# Substitutions in a minibinder against a Rubinisphaera HMA domain-containing protein

The target is an HMA domain-containing protein from Rubinisphaera.

Target sequence: MLRSLLALSVCLTAASFFATELPAEETVKPTVVHVGEMCGGCANKVHKRFDDDEHVLRVECDIDENTVTFYPASQPYTARYLWVELDEIGKTPTKLIGPDGTFTSEPKK

Starting binder: GLLKHGRRLKIPERFLRIIKRVLKIINPEAKDIYIELYEGNKKYYYLYYRIYFKNGKRRRVSVLYKRKPSFLEILLTIARSLA

Predicted complex (target, then binder):
């Protein structure tokens, strides 16, 4: 009982600090791309492709869920851009979920 | 594979303990976490983490940041993945 109340208190305190220190990119909507297979080498390929990409601020590769999540820069990518670029490095998307909708094939835009 | 990214940065032990405590509070099925943080050649940073669950499953995530993340940002990144 007492430890559950302490846990809730810690989480609430942490959330307050996070709200005051969150950078602008934490308030933007990410794009989640499902790929057929993700491995450690695959994650490295994705990071290498996007590490100097001006349209992307953050990239998260989830190896066990086979997803790549993109956080946009001020001049952001389009859904088609992400799809085509991932396909080009051999990580063909199966589904893309972003602010412009959900796609199961290459977006037109 | 994932670890070819430059200089490994140390995460202070007190922050590791905080991360582990918060992880178990948010998701009681989480058993432990392993974390690596790397500084690349430019201002790029790579966070790799692996969460171990009581049921034997794991979740492996690799994150590219375009600037040095604060420890609060790292904690939020991990916490969001558990939510």
């Amino acid at each position: 009982m007492l430890r559950s109340l302490l846990a809730l208190s810690v989480c609430l305190t942490a959330a307050s600090f996070f709200a005051t220190e969150l950078p602008a990119e934490e308030t933007v909507k990410p794009t989640v791309v499902h790929v057929g297979e993700m491995c450690g080498g695959c994650a490295n390929k994705v990071h290498k492709r996007f590490d100097d990409d001006e349209h992307v601020l953050r990239v998260e590769c989830d190896i066990d869920e086979n997803t790549v999540t993109f956080y946009p820069a001020s001049q952001p990518y389009t859904a088609r851009y992400l799809w085509v670029e991932l396909d080009e490095i051999g990580k063909t998307p199966t589904k893309l979920i972003g602010p412009d909708g959900t796609f199961t094939s290459e977006p037109k835009k | 594979g994932l670890l070819k990214h430059g200089r490994r940065l140390k995460i202070p032990e007190r922050f590791l303990r905080i991360i582990k405590r918060v992880l178990k509070i948010i998701n009681p099925e989480a058993k432990d976490i392993y974390i690596e943080l790397y500084e690349g050649n430019k201002k790029y940073y790579y966070l790799y983490y692996r969460i171990y669950f009581k049921n034997g499953k794991r979740r492996r995530v690799s994150v590219l940041y375009k600037r040095k993340p604060s420890f609060l940002e790292i904690l939020l990144t991990i916490a969001r993945s558990l939510a």

The structures and binding changes below are all computed predictions, not measurements.

Trial 1. p.Arg59Gln in the binder produces looser predicted binding than the starting design, which is the current lead. Arg59, on the binder's third strand, lies against the target's Asp62 and forms a salt bridge with it. Glutamine still reaches that aspartate, but offers only a neutral hydrogen bond. The lost charge pairing is the likely cost, and arginine stays.

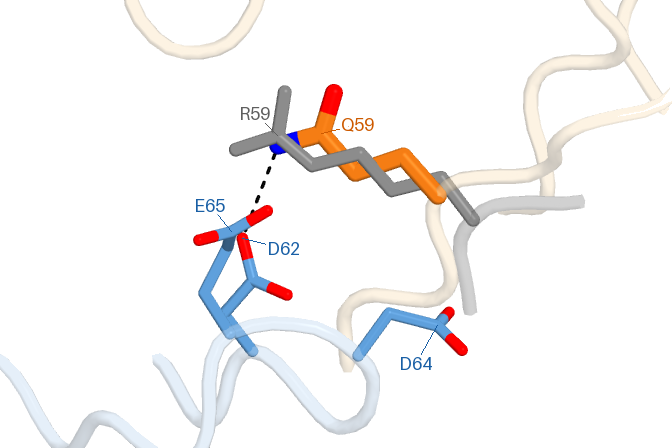
Binder p.Arg59Gln near target Asp62, Asp64 and Glu65, with the old side chain gray, the new one orange and target residues blue. Dashes in these pictures mark polar contacts in a single prediction; a bond that most other predictions lack is treated as absent in the text.

Trial 2. The p.Leu64Tyr variant is predicted to bind far less tightly than the current lead. Leu64, also on the third strand, nestles against the target's His47, Asp51 and Val59, and its backbone hydrogen-bonds to that of Val59. With tyrosine, no reliable binding arrangement emerges, so there are no new contacts to read. Plausibly, the long, rigid ring does not fit where a helix and a strand of the target meet.

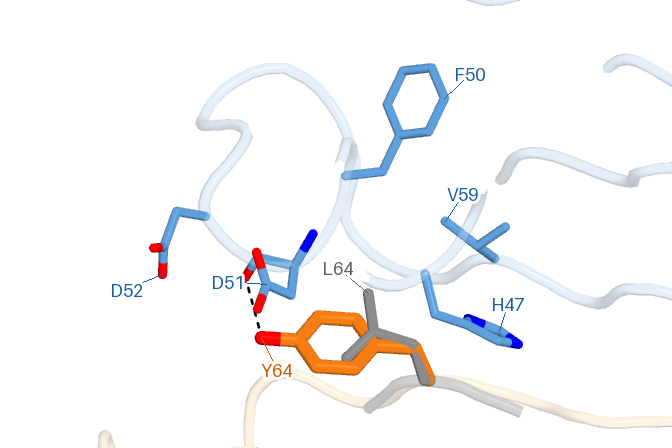
Binder p.Leu64Tyr with target His47, Phe50, Asp51, Asp52 and Val59.

Trial 3. Let's talk about p.Glu73Phe. It hurts predicted binding, so the current lead stands. Glu73, on the binder's second helix, touches the target's Pro23 and pairs with its Arg58, but sits close to the like charges of its Glu25 and Glu26. Phenylalanine removes that repulsion and rests against Glu26 and Arg58. It also gives up the salt bridge and cannot hydrogen-bond, probably a poor trade in so polar a patch.

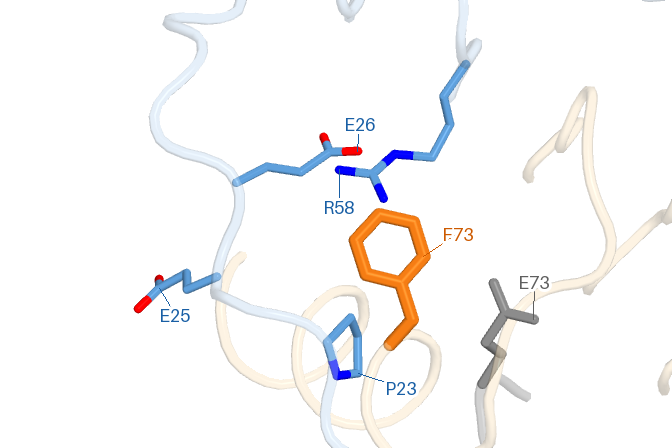
Binder p.Glu73Phe with target Pro23, Glu25, Glu26 and Arg58.

Trial 4. With p.Arg59Tyr, the binder appears in the model to bind far less tightly than the current lead. The salt bridge to the target's Asp62 is no longer possible, and the complex cannot be placed with any certainty. Like glutamine, tyrosine lacks a positive charge. Its stiff aromatic ring may account for the larger drop.

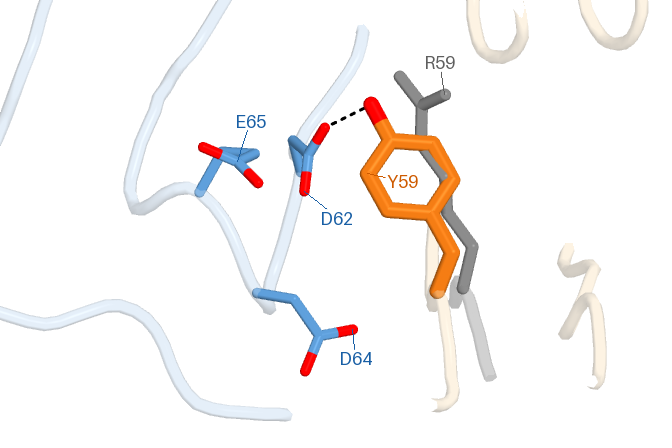
Binder p.Arg59Tyr with target Asp62, Asp64 and Glu65.

Trial 5. Checked in silico, p.Leu64Trp looks like a large downgrade from the current lead. Tryptophan still touches the target's His47 and Asp51 and reaches Lys48, but loses leucine's side-chain and backbone contacts with Val59. The binder shifts, and its Tyr65 leaves the target's Arg58. A new salt bridge from binder Arg58 to target Asp64 does not make up the difference. As with tyrosine, the ring seems too big for the space.

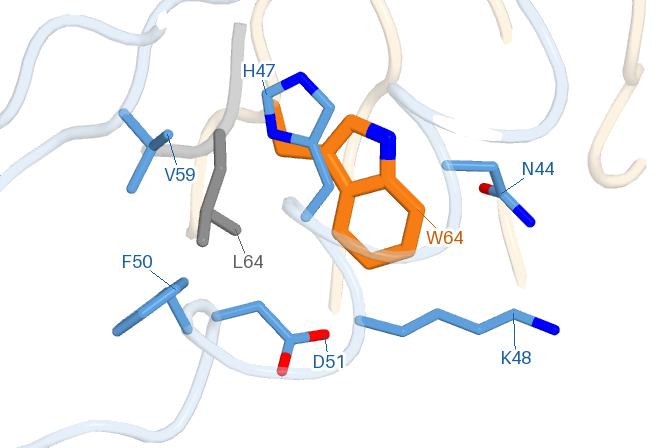
Binder p.Leu64Trp with target Asn44, His47, Lys48, Phe50, Asp51 and Val59.

Trial 6. Compared with the current lead, p.Ser62Ala produces tighter predicted binding and is carried forward. On the binder's third strand, Ser62 hydrogen-bonds through its backbone to the target's His47 and Cys61, and through its hydroxyl to His47. Alanine keeps the backbone bonds and drops the hydroxyl, while binder Arg60 gains contact with target Asp64. The contacts don't clearly explain the improvement. Perhaps the hydroxyl's bond did not repay the cost of shedding its water.

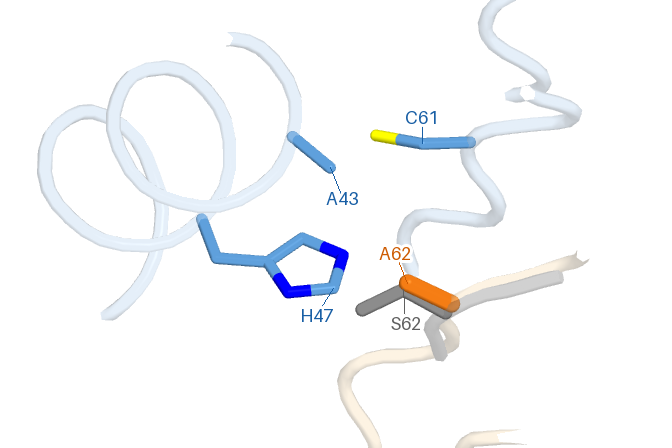
Binder p.Ser62Ala with target Ala43, His47 and Cys61.

Trial 7. The p.Glu73Asn variant is predicted to bind more tightly than the current lead and replaces it, with Ala62 retained. Glutamate's salt bridge to the target's Arg58 and its contact with Pro23 go, but so does the repulsion from Glu25. Asparagine hydrogen-bonds to the target's Glu26 instead. Phenylalanine also removed the charge and fared worse, which suggests that being small and polar matters here as well as being neutral.

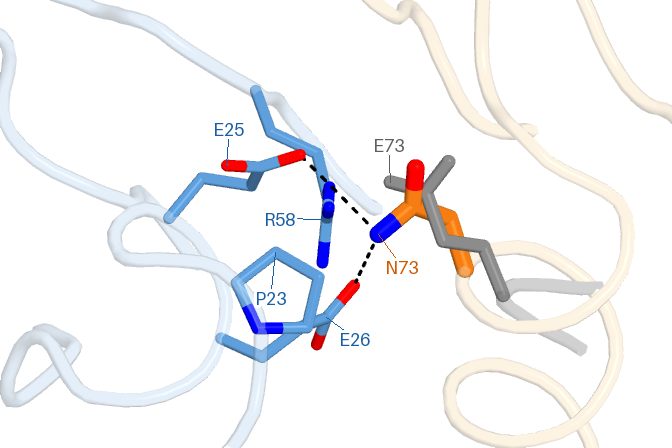
Binder p.Glu73Asn with target Pro23, Glu25, Glu26 and Arg58.

Trial 8. Next is p.Lys66Arg. It leaves predicted binding about level with the current lead, and lysine stays. In the binder loop after the third strand, Lys66 hydrogen-bonds to the backbone of the target's Asp53 and Val56, pairs backbones with Leu57, and lies against Asp51 and Leu57. Arginine keeps these bonds, adds one to the Asp51 backbone, and leans on Asp52 and Asp53 instead of Asp51. Either long, positive side chain seems able to serve these backbone oxygens.

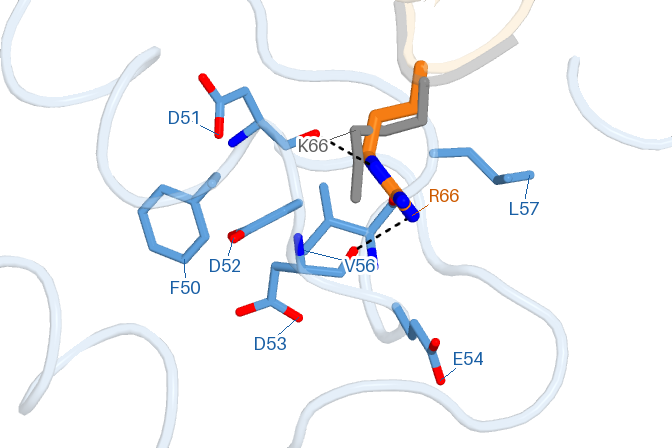
Binder p.Lys66Arg with target Phe50, Asp51, Asp52, Asp53, Glu54, Val56 and Leu57.

Trial 9. With p.Asn73Arg, the modelled binder holds the target less tightly than the current lead, so asparagine is kept. In place of the hydrogen bond to the target's Glu26, arginine forms salt bridges with Glu25 and Glu26 and bonds to the Leu22 backbone. However, it also comes near the target's positive Arg58, and binder Leu76 loses contact with Glu26. Either charge at position 73 meets a like charge, which may be why asparagine does better than both.

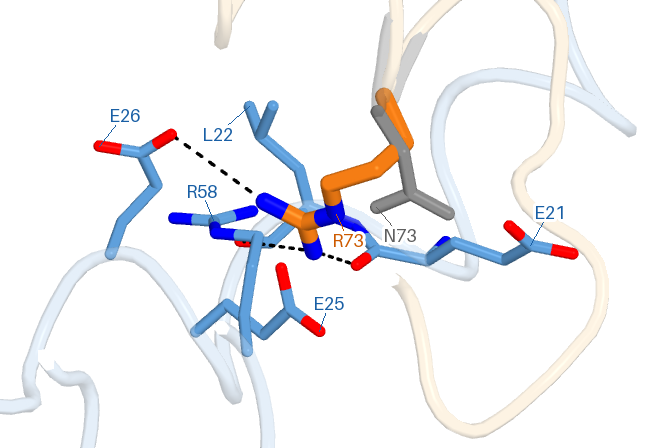
Binder p.Asn73Arg with target Glu21, Leu22, Glu25, Glu26 and Arg58, the old binder overlaid on the new pose.

Trial 10. In silico, p.Tyr44Leu looks like an upgrade, and it joins Ala62 and Asn73 in the current lead. Tyr44, on the binder's second strand, rests on the target's Asp51 and hydrogen-bonds to its backbone. Leucine keeps only the packing. Elsewhere, the backbone of binder Gly1 now bonds to target Asn44, and binder Leu72 meets target Pro23. The smaller side chain may let the binder settle better, though the local contacts alone don't explain the gain.

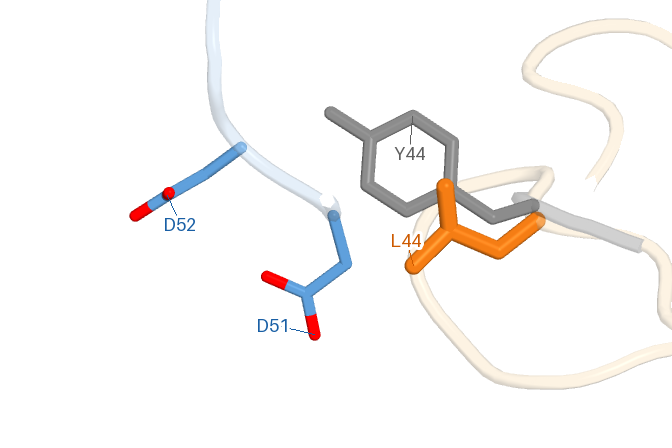
Binder p.Tyr44Leu with target Asp51 and Asp52.

Trial 11. p.Leu3Phe produces predicted binding roughly equivalent to the current lead's and is not adopted. Leu3, in the binder's N-terminal loop, touches the target's Asn44 and hydrogen-bonds to it through the backbone. Phenylalanine lies against the target's Gly40 and Ile63 instead, while binder Gly1 and Leu2 lose their holds on Asn44 and Gly40. The loop appears to exchange one set of modest contacts for another.

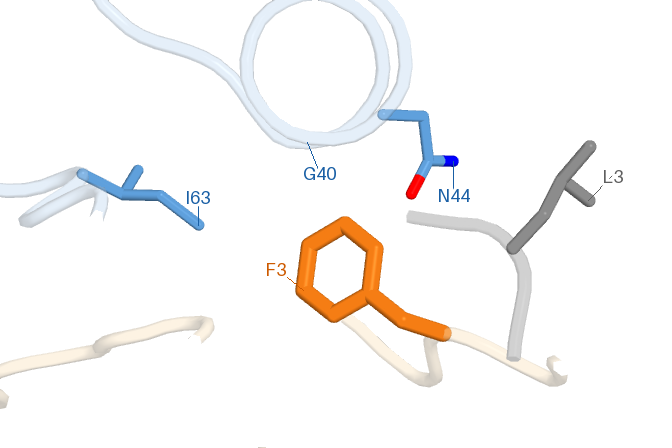
Binder p.Leu3Phe with target Gly40, Asn44 and Ile63.

Trial 12. The p.Leu64Ala variant is expected to bind far less tightly than the current lead. Alanine preserves the backbone bond to the target's Val59 and still touches Asp51, but no longer packs against His47 or Val59. The binder moves, its Tyr46 comes off the target's His47, and its Lys66 loses contact with Phe50 and Asp51. With the aromatics apparently too large, a methyl group seems too small to hold this region in place.

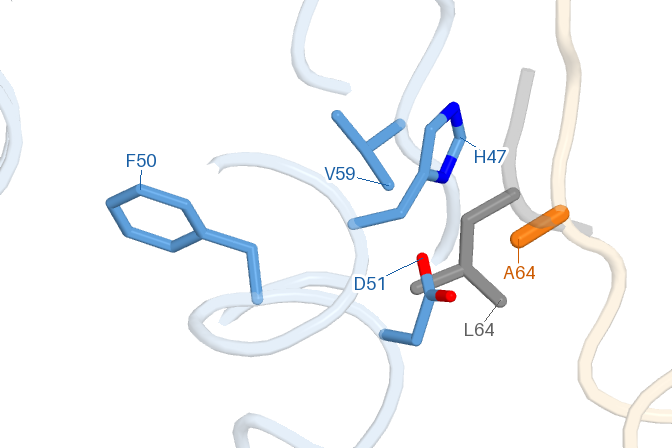
Binder p.Leu64Ala with target His47, Phe50, Asp51 and Val59.

Trial 13. Now consider p.Leu72Val. It makes no real difference to predicted binding, and the current lead keeps leucine. Both side chains sit on the binder's second helix and touch Pro23 in a target loop. This small hydrophobic contact apparently tolerates a shorter side chain.

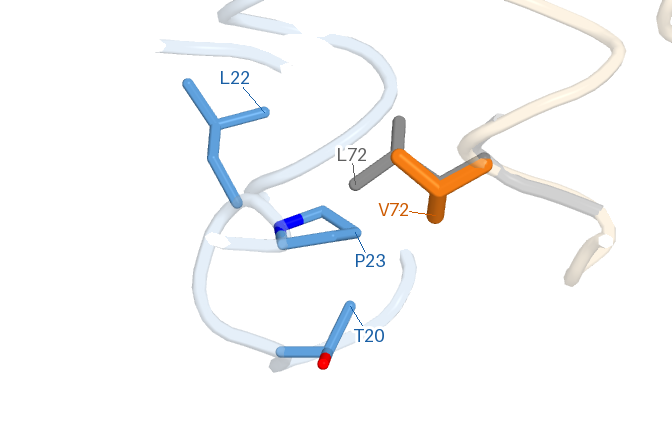
Binder p.Leu72Val with target Thr20, Leu22 and Pro23, the old binder overlaid on the new pose.

Trial 14. With p.Leu3Gly, the binder is predicted to bind about as tightly as the current lead, which is unchanged. Leucine's packing and backbone bond with the target's Asn44 disappear, and glycine makes no lasting contact of its own. Since phenylalanine was also neutral, position 3 probably contributes little.

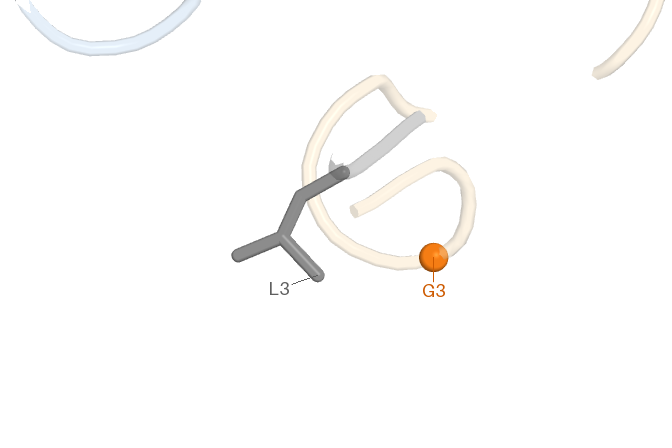
Binder p.Leu3Gly, the old binder overlaid on the new pose, with no target residue near enough to draw.

Trial 15. Checked computationally, p.Leu64Val looks like a large downgrade from the current lead. Valine touches the target's His47 but loses Asp51 and Val59, including the backbone bond. The binder shifts again, and its Tyr46 leaves His47. New contacts from binder Arg58 and Arg60 to target Asp64 do not rescue it. Valine is shorter than leucine and branches nearer the backbone, so this site seems to need leucine's reach and shape, beyond simple hydrophobicity.

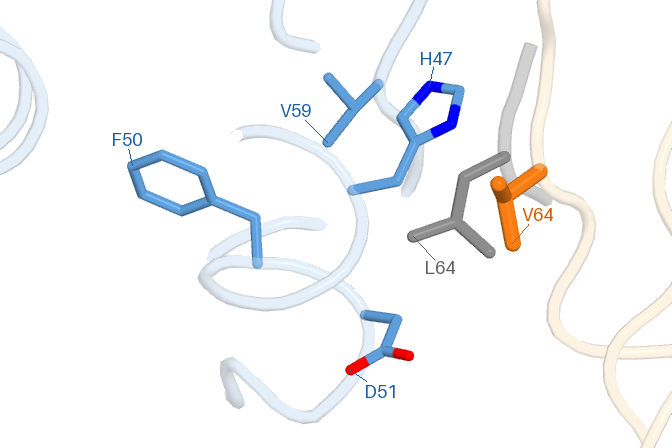
Binder p.Leu64Val with target His47, Phe50, Asp51 and Val59.

Trial 16. p.Arg59Gln, this time made in the current lead carrying Leu44, Ala62 and Asn73, produces far looser predicted binding. Here Arg59 forms its salt bridge with the target's Asp62 and also touches Glu65. With glutamine, the model finds no convincing placement for the binder. The direction agrees with trial 1 and again points to charge, but the contacts don't say why the penalty is larger. Arginine remains.

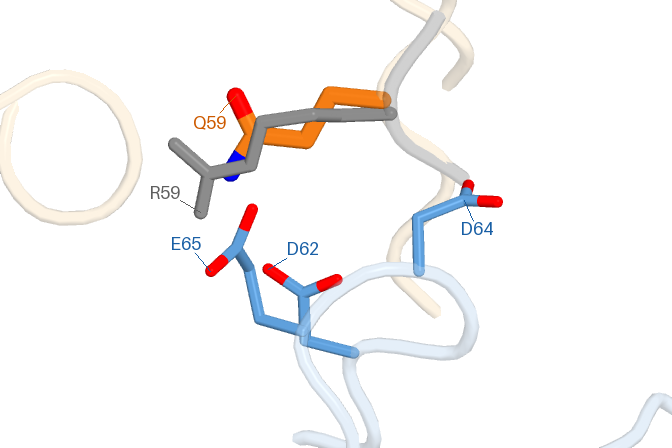
Binder p.Arg59Gln with target Asp62, Asp64 and Glu65, the variant overlaid on the earlier design's pose.

Trial 17. The p.Arg59Lys variant is predicted to bind about as tightly as the current lead and is not taken forward. Lysine gives up the contact with the target's Glu65 but keeps the salt bridge to Asp62. Set beside the losses with glutamine and tyrosine, this suggests that the positive charge is what counts at position 59.

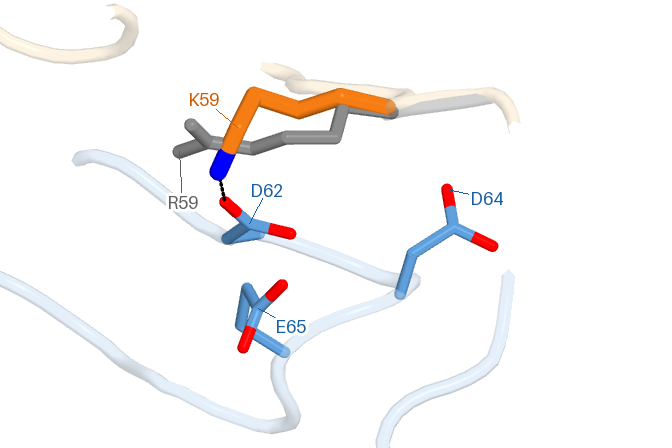
Binder p.Arg59Lys with target Asp62, Asp64 and Glu65, the old binder overlaid on the new pose.

Trial 18. Let's look at p.Arg60Lys. It scarcely changes predicted binding, so the current lead keeps arginine. Arg60, on the binder's third strand, lies against the target's Ile63, hydrogen-bonds through its backbone to Ile63 and Asp64, and forms a salt bridge with Asp64. Lysine retains everything except the salt bridge, which therefore seems dispensable.

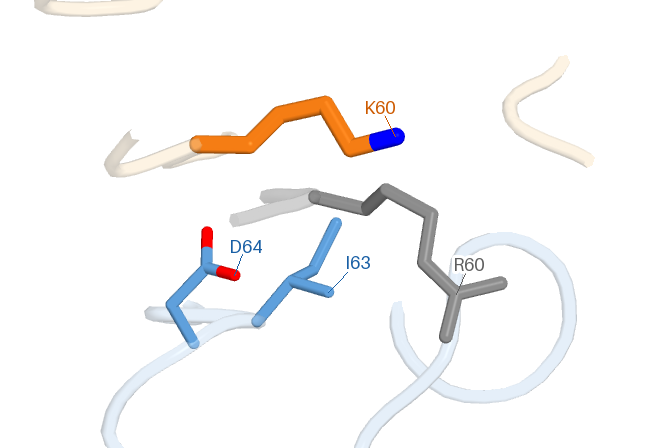
Binder p.Arg60Lys with target Ile63 and Asp64.

Trial 19. With p.Arg60Phe, the binder appears in the model to bind far less tightly than the current lead, and the substitution is dropped. No dependable complex is predicted, so the fate of the contacts with the target's Ile63 and Asp64 is unknown. Because lysine managed without the salt bridge, losing that alone is an unlikely explanation. The rigid ring may disturb the backbone pairing, or a positive charge may still help near this acidic loop.

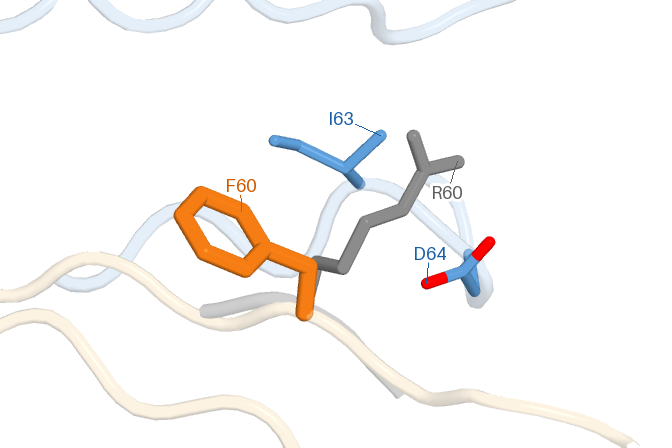
Binder p.Arg60Phe with target Ile63 and Asp64, the variant overlaid on the earlier design's pose.

The best design overall is p.Tyr44Leu/p.Ser62Ala/p.Glu73Asn, reached in trial 10. It is predicted to bind far better than the starting design, and its interface is modelled with confidence.

Final binder: GLLKHGRRLKIPERFLRIIKRVLKIINPEAKDIYIELYEGNKKLYYLYYRIYFKNGKRRRVAVLYKRKPSFLNILLTIARSLA

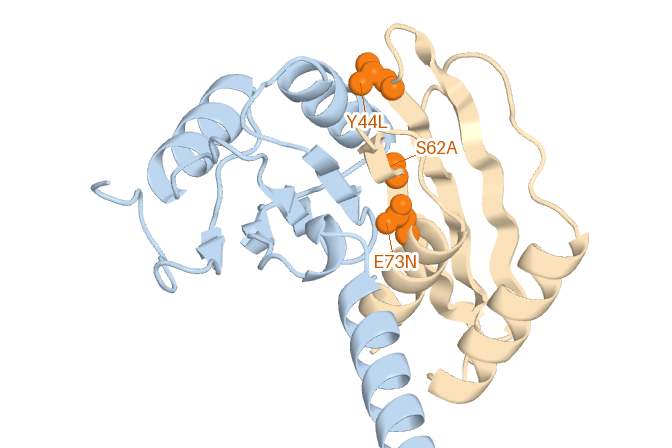
The whole final complex, with the target pale blue, the binder pale orange and side chains that differ from the start as orange spheres.

So what does this target want? The predictions favor a binder strand laid along the target's edge, with the backbones of binder residues 60, 62, 64 and 66 bonding to target Ile63, Cys61, Val59 and Leu57, respectively. Leu64 appears to be the anchor, fitted among the target's His47, Asp51 and Val59. Tyrosine, tryptophan, alanine and valine all carry large predicted penalties there.

The predictions also favor arginine or lysine at binder position 59 opposite target Asp62, at 60 beside target Ile63 and Asp64, and at 66 against the target's backbone oxygens. Avoid glutamine or tyrosine at 59 and phenylalanine at 60. Binder positions 3 and 72 tolerate the substitutions tried.

Elsewhere, the modelled gains come from smaller side chains, even at the cost of a hydrogen bond or salt bridge. Alanine is preferred to serine at binder position 62 near target His47, and leucine to tyrosine at 44 against target Asp51. At binder position 73, among the mixed charges of the target's Glu25, Glu26 and Arg58, the predictions favor small, neutral, polar asparagine over glutamate, arginine or phenylalanine.